# Side-chain changes in a nanobody designed against a Sphingomonas nucleotidyltransferase

The target is a nucleotidyltransferase from Sphingomonas.

Target sequence: MLTSDLRETLVMTVDAMRDAQDPWWVISSAAVALHGVTPIEVGDVDVLMSVVDARRLMDRLGVVPIEDGASPMFRSMLFGRWETPPLVVEIMAGV

Starting nanobody, numbered sequentially: QVQLVESGGGLVQAGGSLRLSCAASGFTDGIKIMRWYRQAPGKEREWVAAIEVPNGSTYYADSVKGRFTISRDNAKNTVYLQMNSLKPEDTAVYYCNVLVALPGHRTENYWGQGTQVTVSA

All structures and binding effects described here are computed, not measured.

## 1. Position 99

The change p.Leu99Ile replaces a CDR3 leucine that rests against target Glu83. Carrying it, the nanobody is predicted to be a stronger binder than the starting design, and it becomes the incumbent. Isoleucine keeps the contact, while binder Arg35 gains a hydrogen bond to the backbone of target Pro85. The β-branched side chain may seat this region better.

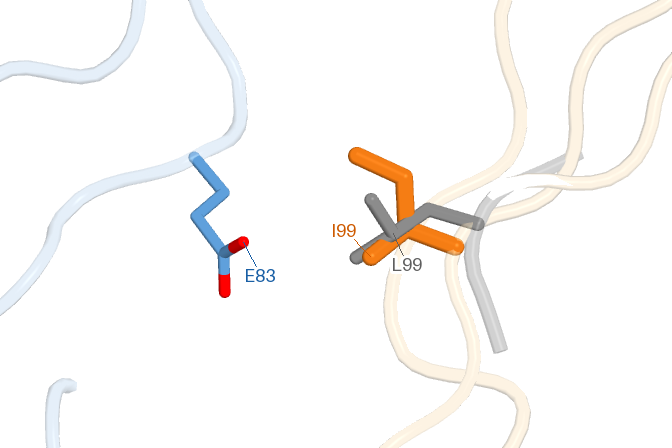
The p.Leu99Ile site beside target Glu83, with the old side chain gray, the new one orange and target residues blue. The close-ups each come from a single predicted structure, whose polar contacts are dashed; the discussion ignores those that don't recur across predictions.

## 2. Position 105

In CDR3, p.His105Arg alters a residue lying against target Ile66. Judged against the incumbent, it confers diminished predicted binding. Arginine still reaches Ile66, but a flexible, charged chain may suit that hydrophobic surface less well than a compact ring.

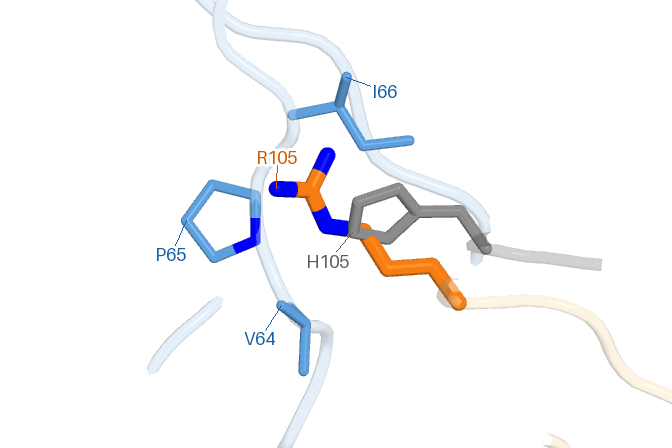
The p.His105Arg site with target Val64, Pro65 and Ile66.

## 3. Positions 57 and 106

Neither p.Ser57Gly in CDR2 nor p.Arg106Pro in CDR3 replaces a residue in steady contact with the target. The variant is predicted to bind far worse. The new residues make no lasting contact either, and binder His105 loses target Ile66. Proline could distort CDR3 and glycine could loosen CDR2, but their effects cannot be separated.

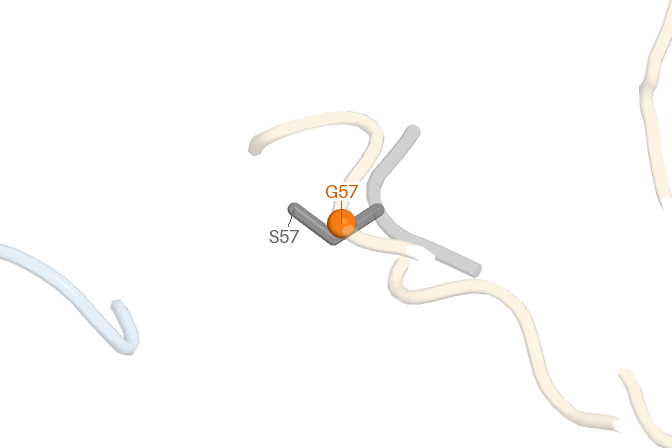
The p.Ser57Gly site, with no target residue near enough to draw.

## 4. Position 35

The change p.Arg35Ile removes a CDR1 arginine that hydrogen-bonds to the backbone of target Glu83 and Pro85. The expected effect on affinity is strongly detrimental. No reliable binding mode emerges, plausibly because a short hydrocarbon side chain cannot donate hydrogen bonds to the target loop.

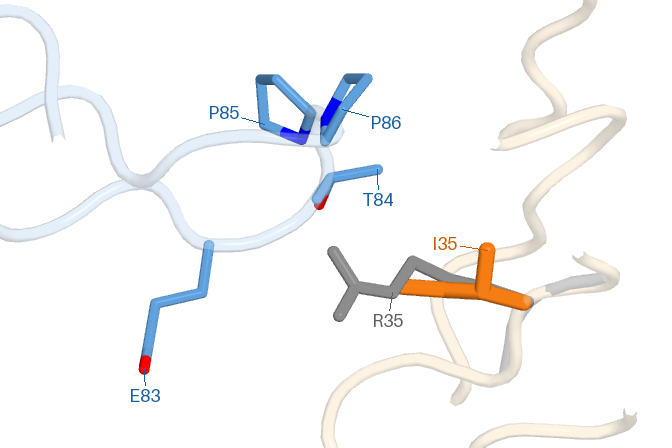
The p.Arg35Ile change overlaid on the incumbent's pose, with target Glu83 to Pro86.

## 5. Positions 52 and 99

Here p.Glu52Asp shortens a CDR2 residue hydrogen-bonded to target Trp82 and Thr84, and p.Ile99Val trims a side chain touching target Glu83. If both go ahead, the incumbent is predicted to be roughly matched, so it stays. Asp52 retains only Thr84, Val99 loses its contact, and binder Arg35 trades the backbone of target Pro85 for that of Thr84. The lost contacts may be dispensable, or the changes may offset each other.

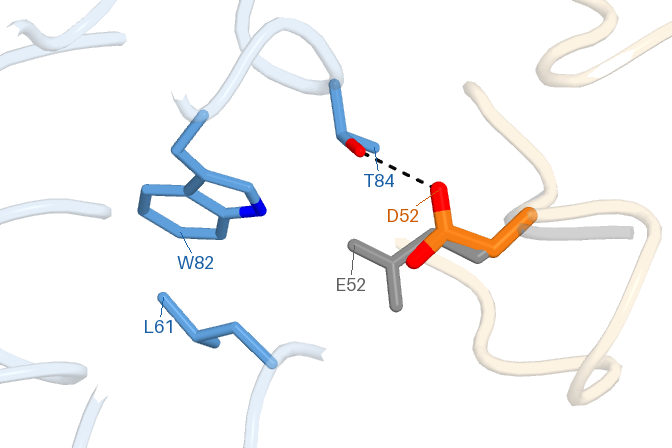
The p.Glu52Asp site with target Leu61, Trp82 and Thr84.

## 6. Position 54

The change p.Pro54Ala affects a CDR2 proline with no persistent target contact. Carrying it, the nanobody is expected to be a stronger binder, and it becomes the incumbent. Alanine forms no steady contact either, so the contacts do not explain the gain; CDR2 may relax once the proline ring is gone.

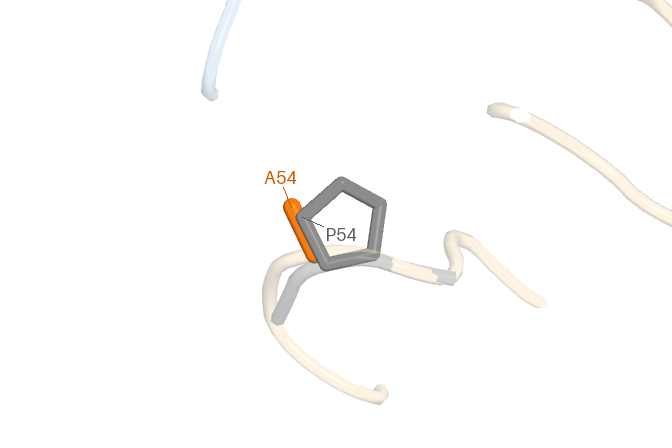
The p.Pro54Ala site, with no target residue near enough to draw.

## 7. Positions 50 and 107

This variant pairs p.Ala50Thr, at a CDR2 residue grazing target Thr84, with p.Thr107Tyr, at a CDR3 residue that touches and hydrogen-bonds to target Glu83. Judged against the incumbent, the pair greatly diminishes predicted binding. The complex cannot be modelled with confidence. Both replacements add bulk, and either might crowd the target loop.

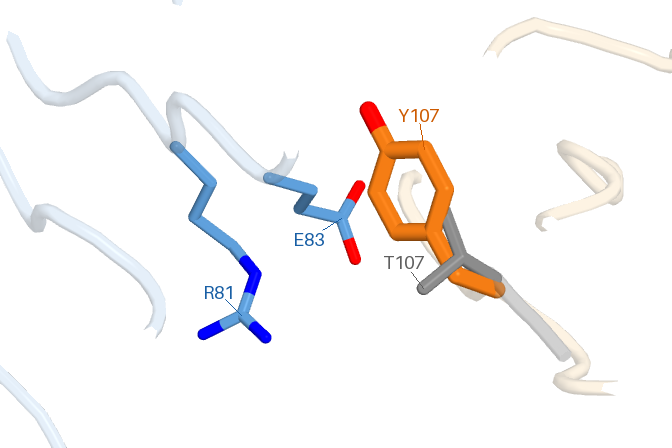
The p.Thr107Tyr change overlaid on the incumbent's pose, with target Arg81 and Glu83.

## 8. Positions 33 and 55

In CDR1, p.Ile33Leu reshapes a side chain resting on target Glu83 and Thr84; in CDR2, p.Asn55Ile replaces one that brushes target Arg60, Leu61 and Gly62. The variant is expected to bind far worse. Its placement on the target becomes uncertain, which could reflect altered shape at 33, lost polarity at 55, or both.

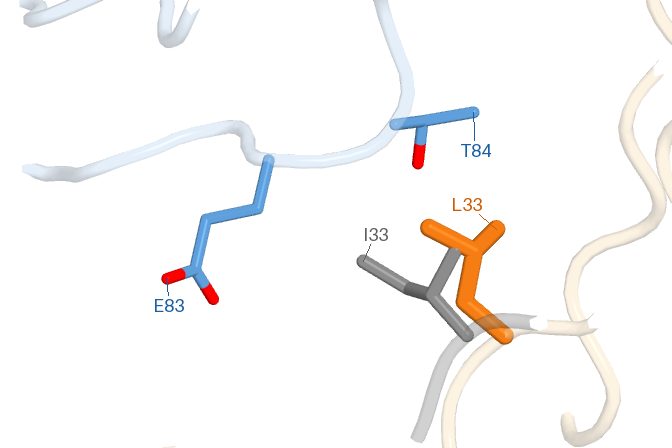
The p.Ile33Leu site with target Glu83 and Thr84.

## 9. Position 109

The change p.Asn109Tyr enlarges a CDR3 residue that has no stable hold on the target. No appreciable effect on affinity is expected, and the incumbent stays. Tyrosine does hydrogen-bond to target Glu83, but that residue already has several binder partners, and another may barely repay the cost of displacing water.

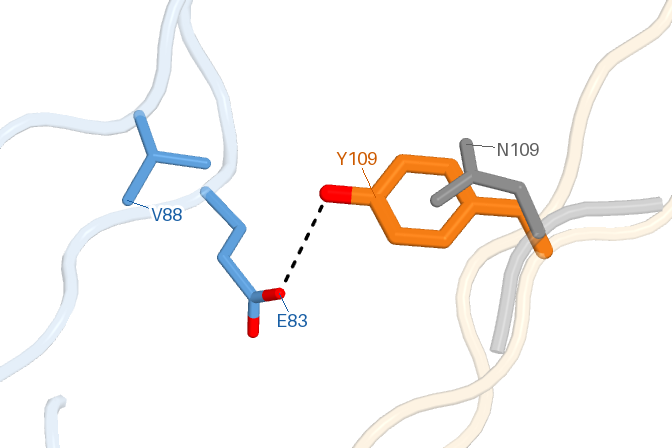
The p.Asn109Tyr site with target Glu83 and Val88.

## 10. Position 59

With p.Tyr59Asp, CDR2 gives up a ring lying against target Met12, Trp82 and Thr84. If this goes ahead, the incumbent is predicted to remain much the better binder. No dependable pose is found. Aspartate presumably leaves this largely hydrophobic patch uncovered and brings a charge to it.

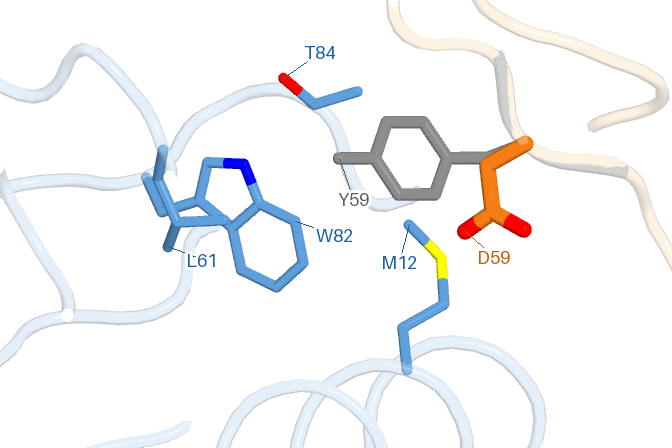
The p.Tyr59Asp change overlaid on the incumbent's pose, with target Met12, Leu61, Trp82 and Thr84.

## 11. Position 55

The single change p.Asn55Val replaces the amide that skims target Arg60, Leu61 and Gly62. Carrying it, the nanobody is modelled as a weaker binder than the incumbent. Valine retains only faint contact with Arg60 and Gly62, and its inability to hydrogen-bond may be a drawback here.

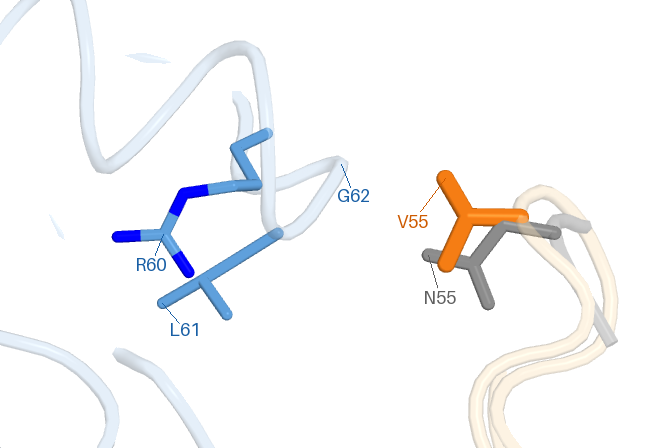
The p.Asn55Val site with target Arg60, Leu61 and Gly62.

## 12. Position 55 again

The change p.Asn55Asp keeps the shape of the residue beside target Arg60 to Gly62 but adds a negative charge. Judged against the incumbent, it confers sharply diminished predicted binding. Aspartate holds no steady contact, despite the nearby arginine. Like valine and isoleucine, it lacks a side-chain hydrogen-bond donor, and it may also be repelled by target backbone carbonyls.

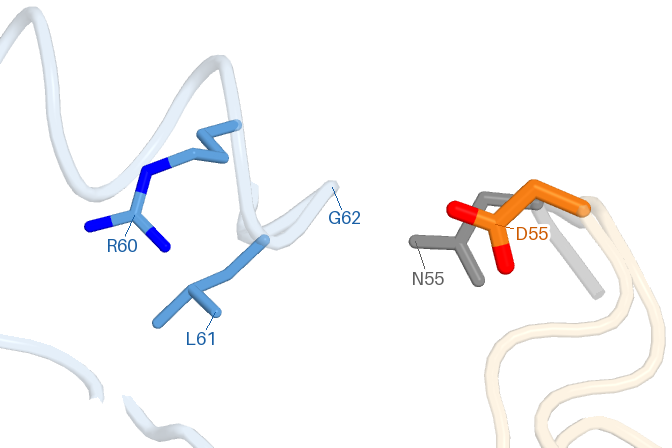
The p.Asn55Asp site with target Arg60, Leu61 and Gly62.

## 13. Positions 35 and 59

Here p.Arg35Lys exchanges the donor to the backbone of target Glu83 and Pro85, while p.Tyr59Asn removes the ring on target Met12, Trp82 and Thr84. The variant is predicted to bind worse than the incumbent. Lys35 preserves both hydrogen bonds and touches Thr84, but Asn59 reaches only Met12, and binder Glu52 loses its bond to target Trp82. New backbone-mediated hydrogen bonds join binder Tyr37 to target Pro86 and binder Trp47 to target Asp5, evidently without compensating. The missing ring is a plausible cause, although lysine may contribute.

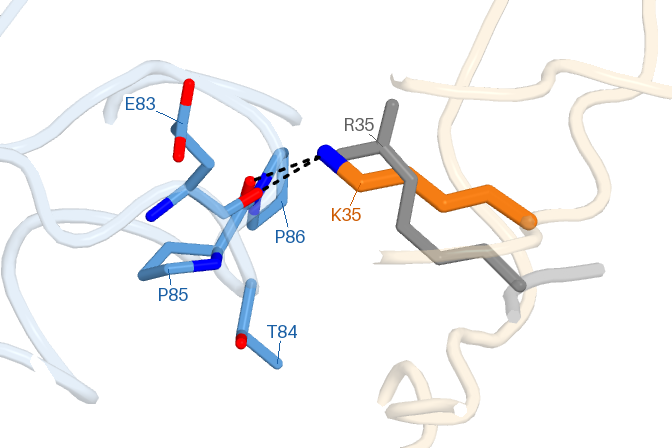
The p.Arg35Lys site with target Glu83 to Pro86.

## 14. Position 59 again

The change p.Tyr59Ser puts a small, neutral residue in place of the ring covering target Met12, Trp82 and Thr84. The expected effect on affinity is severely detrimental. As with aspartate, no convincing complex forms, suggesting that losing the ring is costly even without added charge.

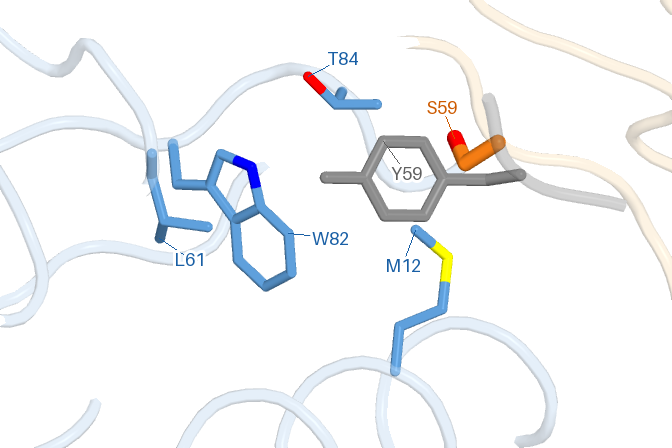
The p.Tyr59Ser change overlaid on the incumbent's pose, with target Met12, Leu61, Trp82 and Thr84.

## 15. Position 32

In CDR1, p.Lys32Pro replaces a lysine that forms a salt bridge with target Glu83. If it goes ahead, the incumbent is predicted to be the better binder by a wide margin. Proline makes no lasting contact. Loss of the charge pair is the likely cause, perhaps compounded by backbone strain.

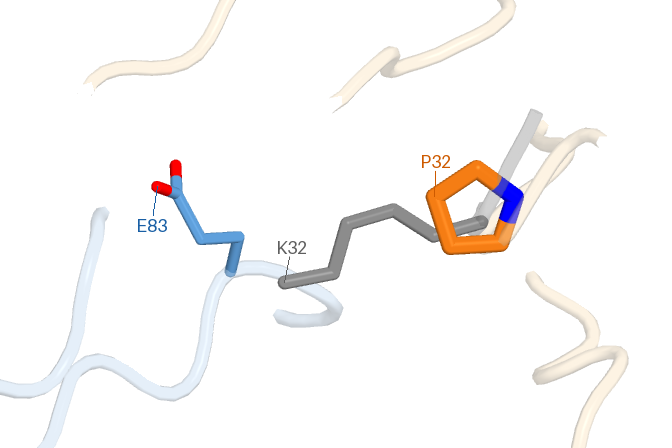
The p.Lys32Pro site with target Glu83.

## 16. Positions 30 and 107

This variant combines p.Gly30Pro, at a CDR1 position without steady target contact, and p.Thr107Ser, at the CDR3 residue that rests on and hydrogen-bonds to target Glu83. Carrying both, the nanobody is predicted to be a stronger binder, and it becomes the incumbent. Ser107 keeps the hydrogen bond but not the packing, Pro30 has no regular target partner, and binder Arg35 adds a bond to the backbone of target Thr84. Proline may stiffen CDR1 and serine may ease crowding, but neither can be credited alone.

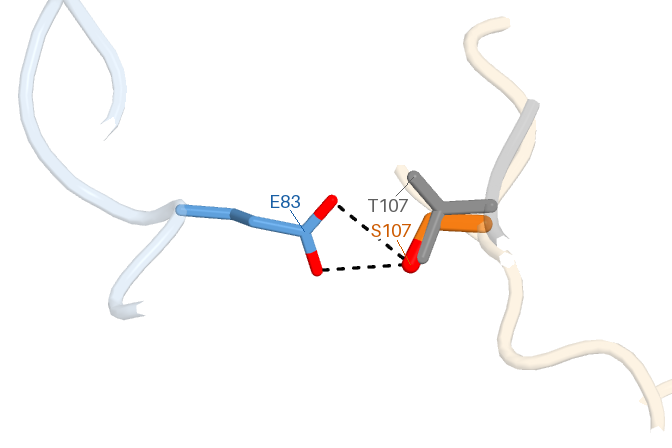
The p.Thr107Ser site with target Glu83.

## 17. Positions 33 and 101

The change p.Ile33Thr makes a CDR1 contact with target Glu83 and Thr84 polar, while p.Ala101Tyr enlarges a CDR3 residue with no sustained contact. Judged against the incumbent, the pair confers diminished predicted binding. Thr33 touches and hydrogen-bonds to Thr84 but loses Glu83; Tyr101 grazes target Gly62, and the backbone of binder His105 bonds to target Arg81. These gains may not repay the lost nonpolar contact, or the tyrosine may fit poorly.

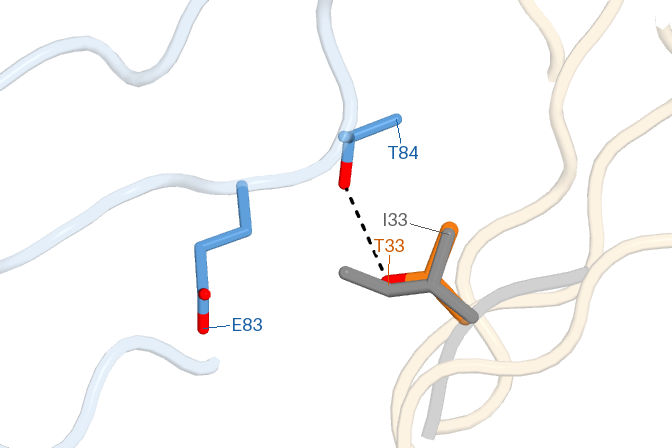
The p.Ile33Thr site with target Glu83 and Thr84.

## What the target asks of a binder

The best design is variant 16, carrying p.Gly30Pro, p.Pro54Ala, p.Leu99Ile and p.Thr107Ser. Its interface is modelled confidently, and it is predicted to bind far better than the starting nanobody.

Final sequence: QVQLVESGGGLVQAGGSLRLSCAASGFTDPIKIMRWYRQAPGKEREWVAAIEVANGSTYYADSVKGRFTISRDNAKNTVYLQMNSLKPEDTAVYYCNVIVALPGHRSENYWGQGTQVTVSA

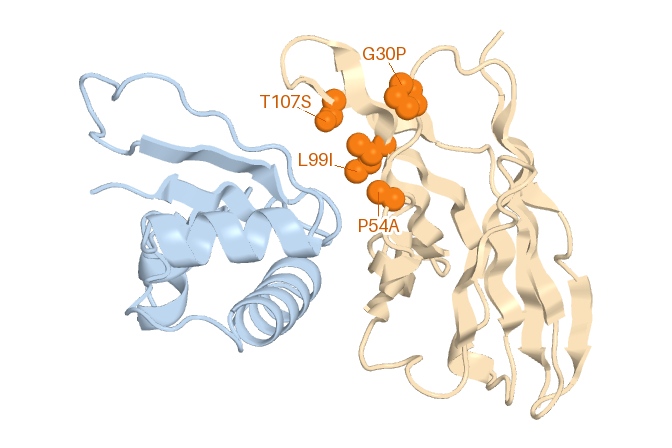
The final complex, with the target pale blue, the binder pale orange and the changed side chains as orange spheres.

The predictions favor a binder that grips the target loop from Glu83 to Pro86. Around target Glu83, they favor a positive charge at binder position 32, isoleucine at 33 and 99, and a small hydroxyl side chain at 107. Position 35 appears to need a long hydrogen-bond donor, such as arginine, for the loop's backbone.

Beside this loop, binder Tyr59 supplies a large ring for target Met12, Trp82 and Thr84, and binder Glu52 hydrogen-bonds to the latter two. At the edges, the predictions favor binder Asn55, whose amide bonds to the backbone of target Arg60 in the final model, and binder His105 against target Ile66. Framework Trp47 lies against target Glu8, Met12 and Pro86, and framework Asp62 bonds through its backbone to Glu8, though neither is varied.

The changes to avoid are small polar residues at 59, a short hydrophobic residue at 35, proline at 32, valine or aspartate at 55, and arginine at 105. Extra hydrogen bonds do not by themselves ensure a predicted gain; the favored variants keep the existing anchors, making conservative changes near target Glu83 or adjusting loop residues outside the contact surface.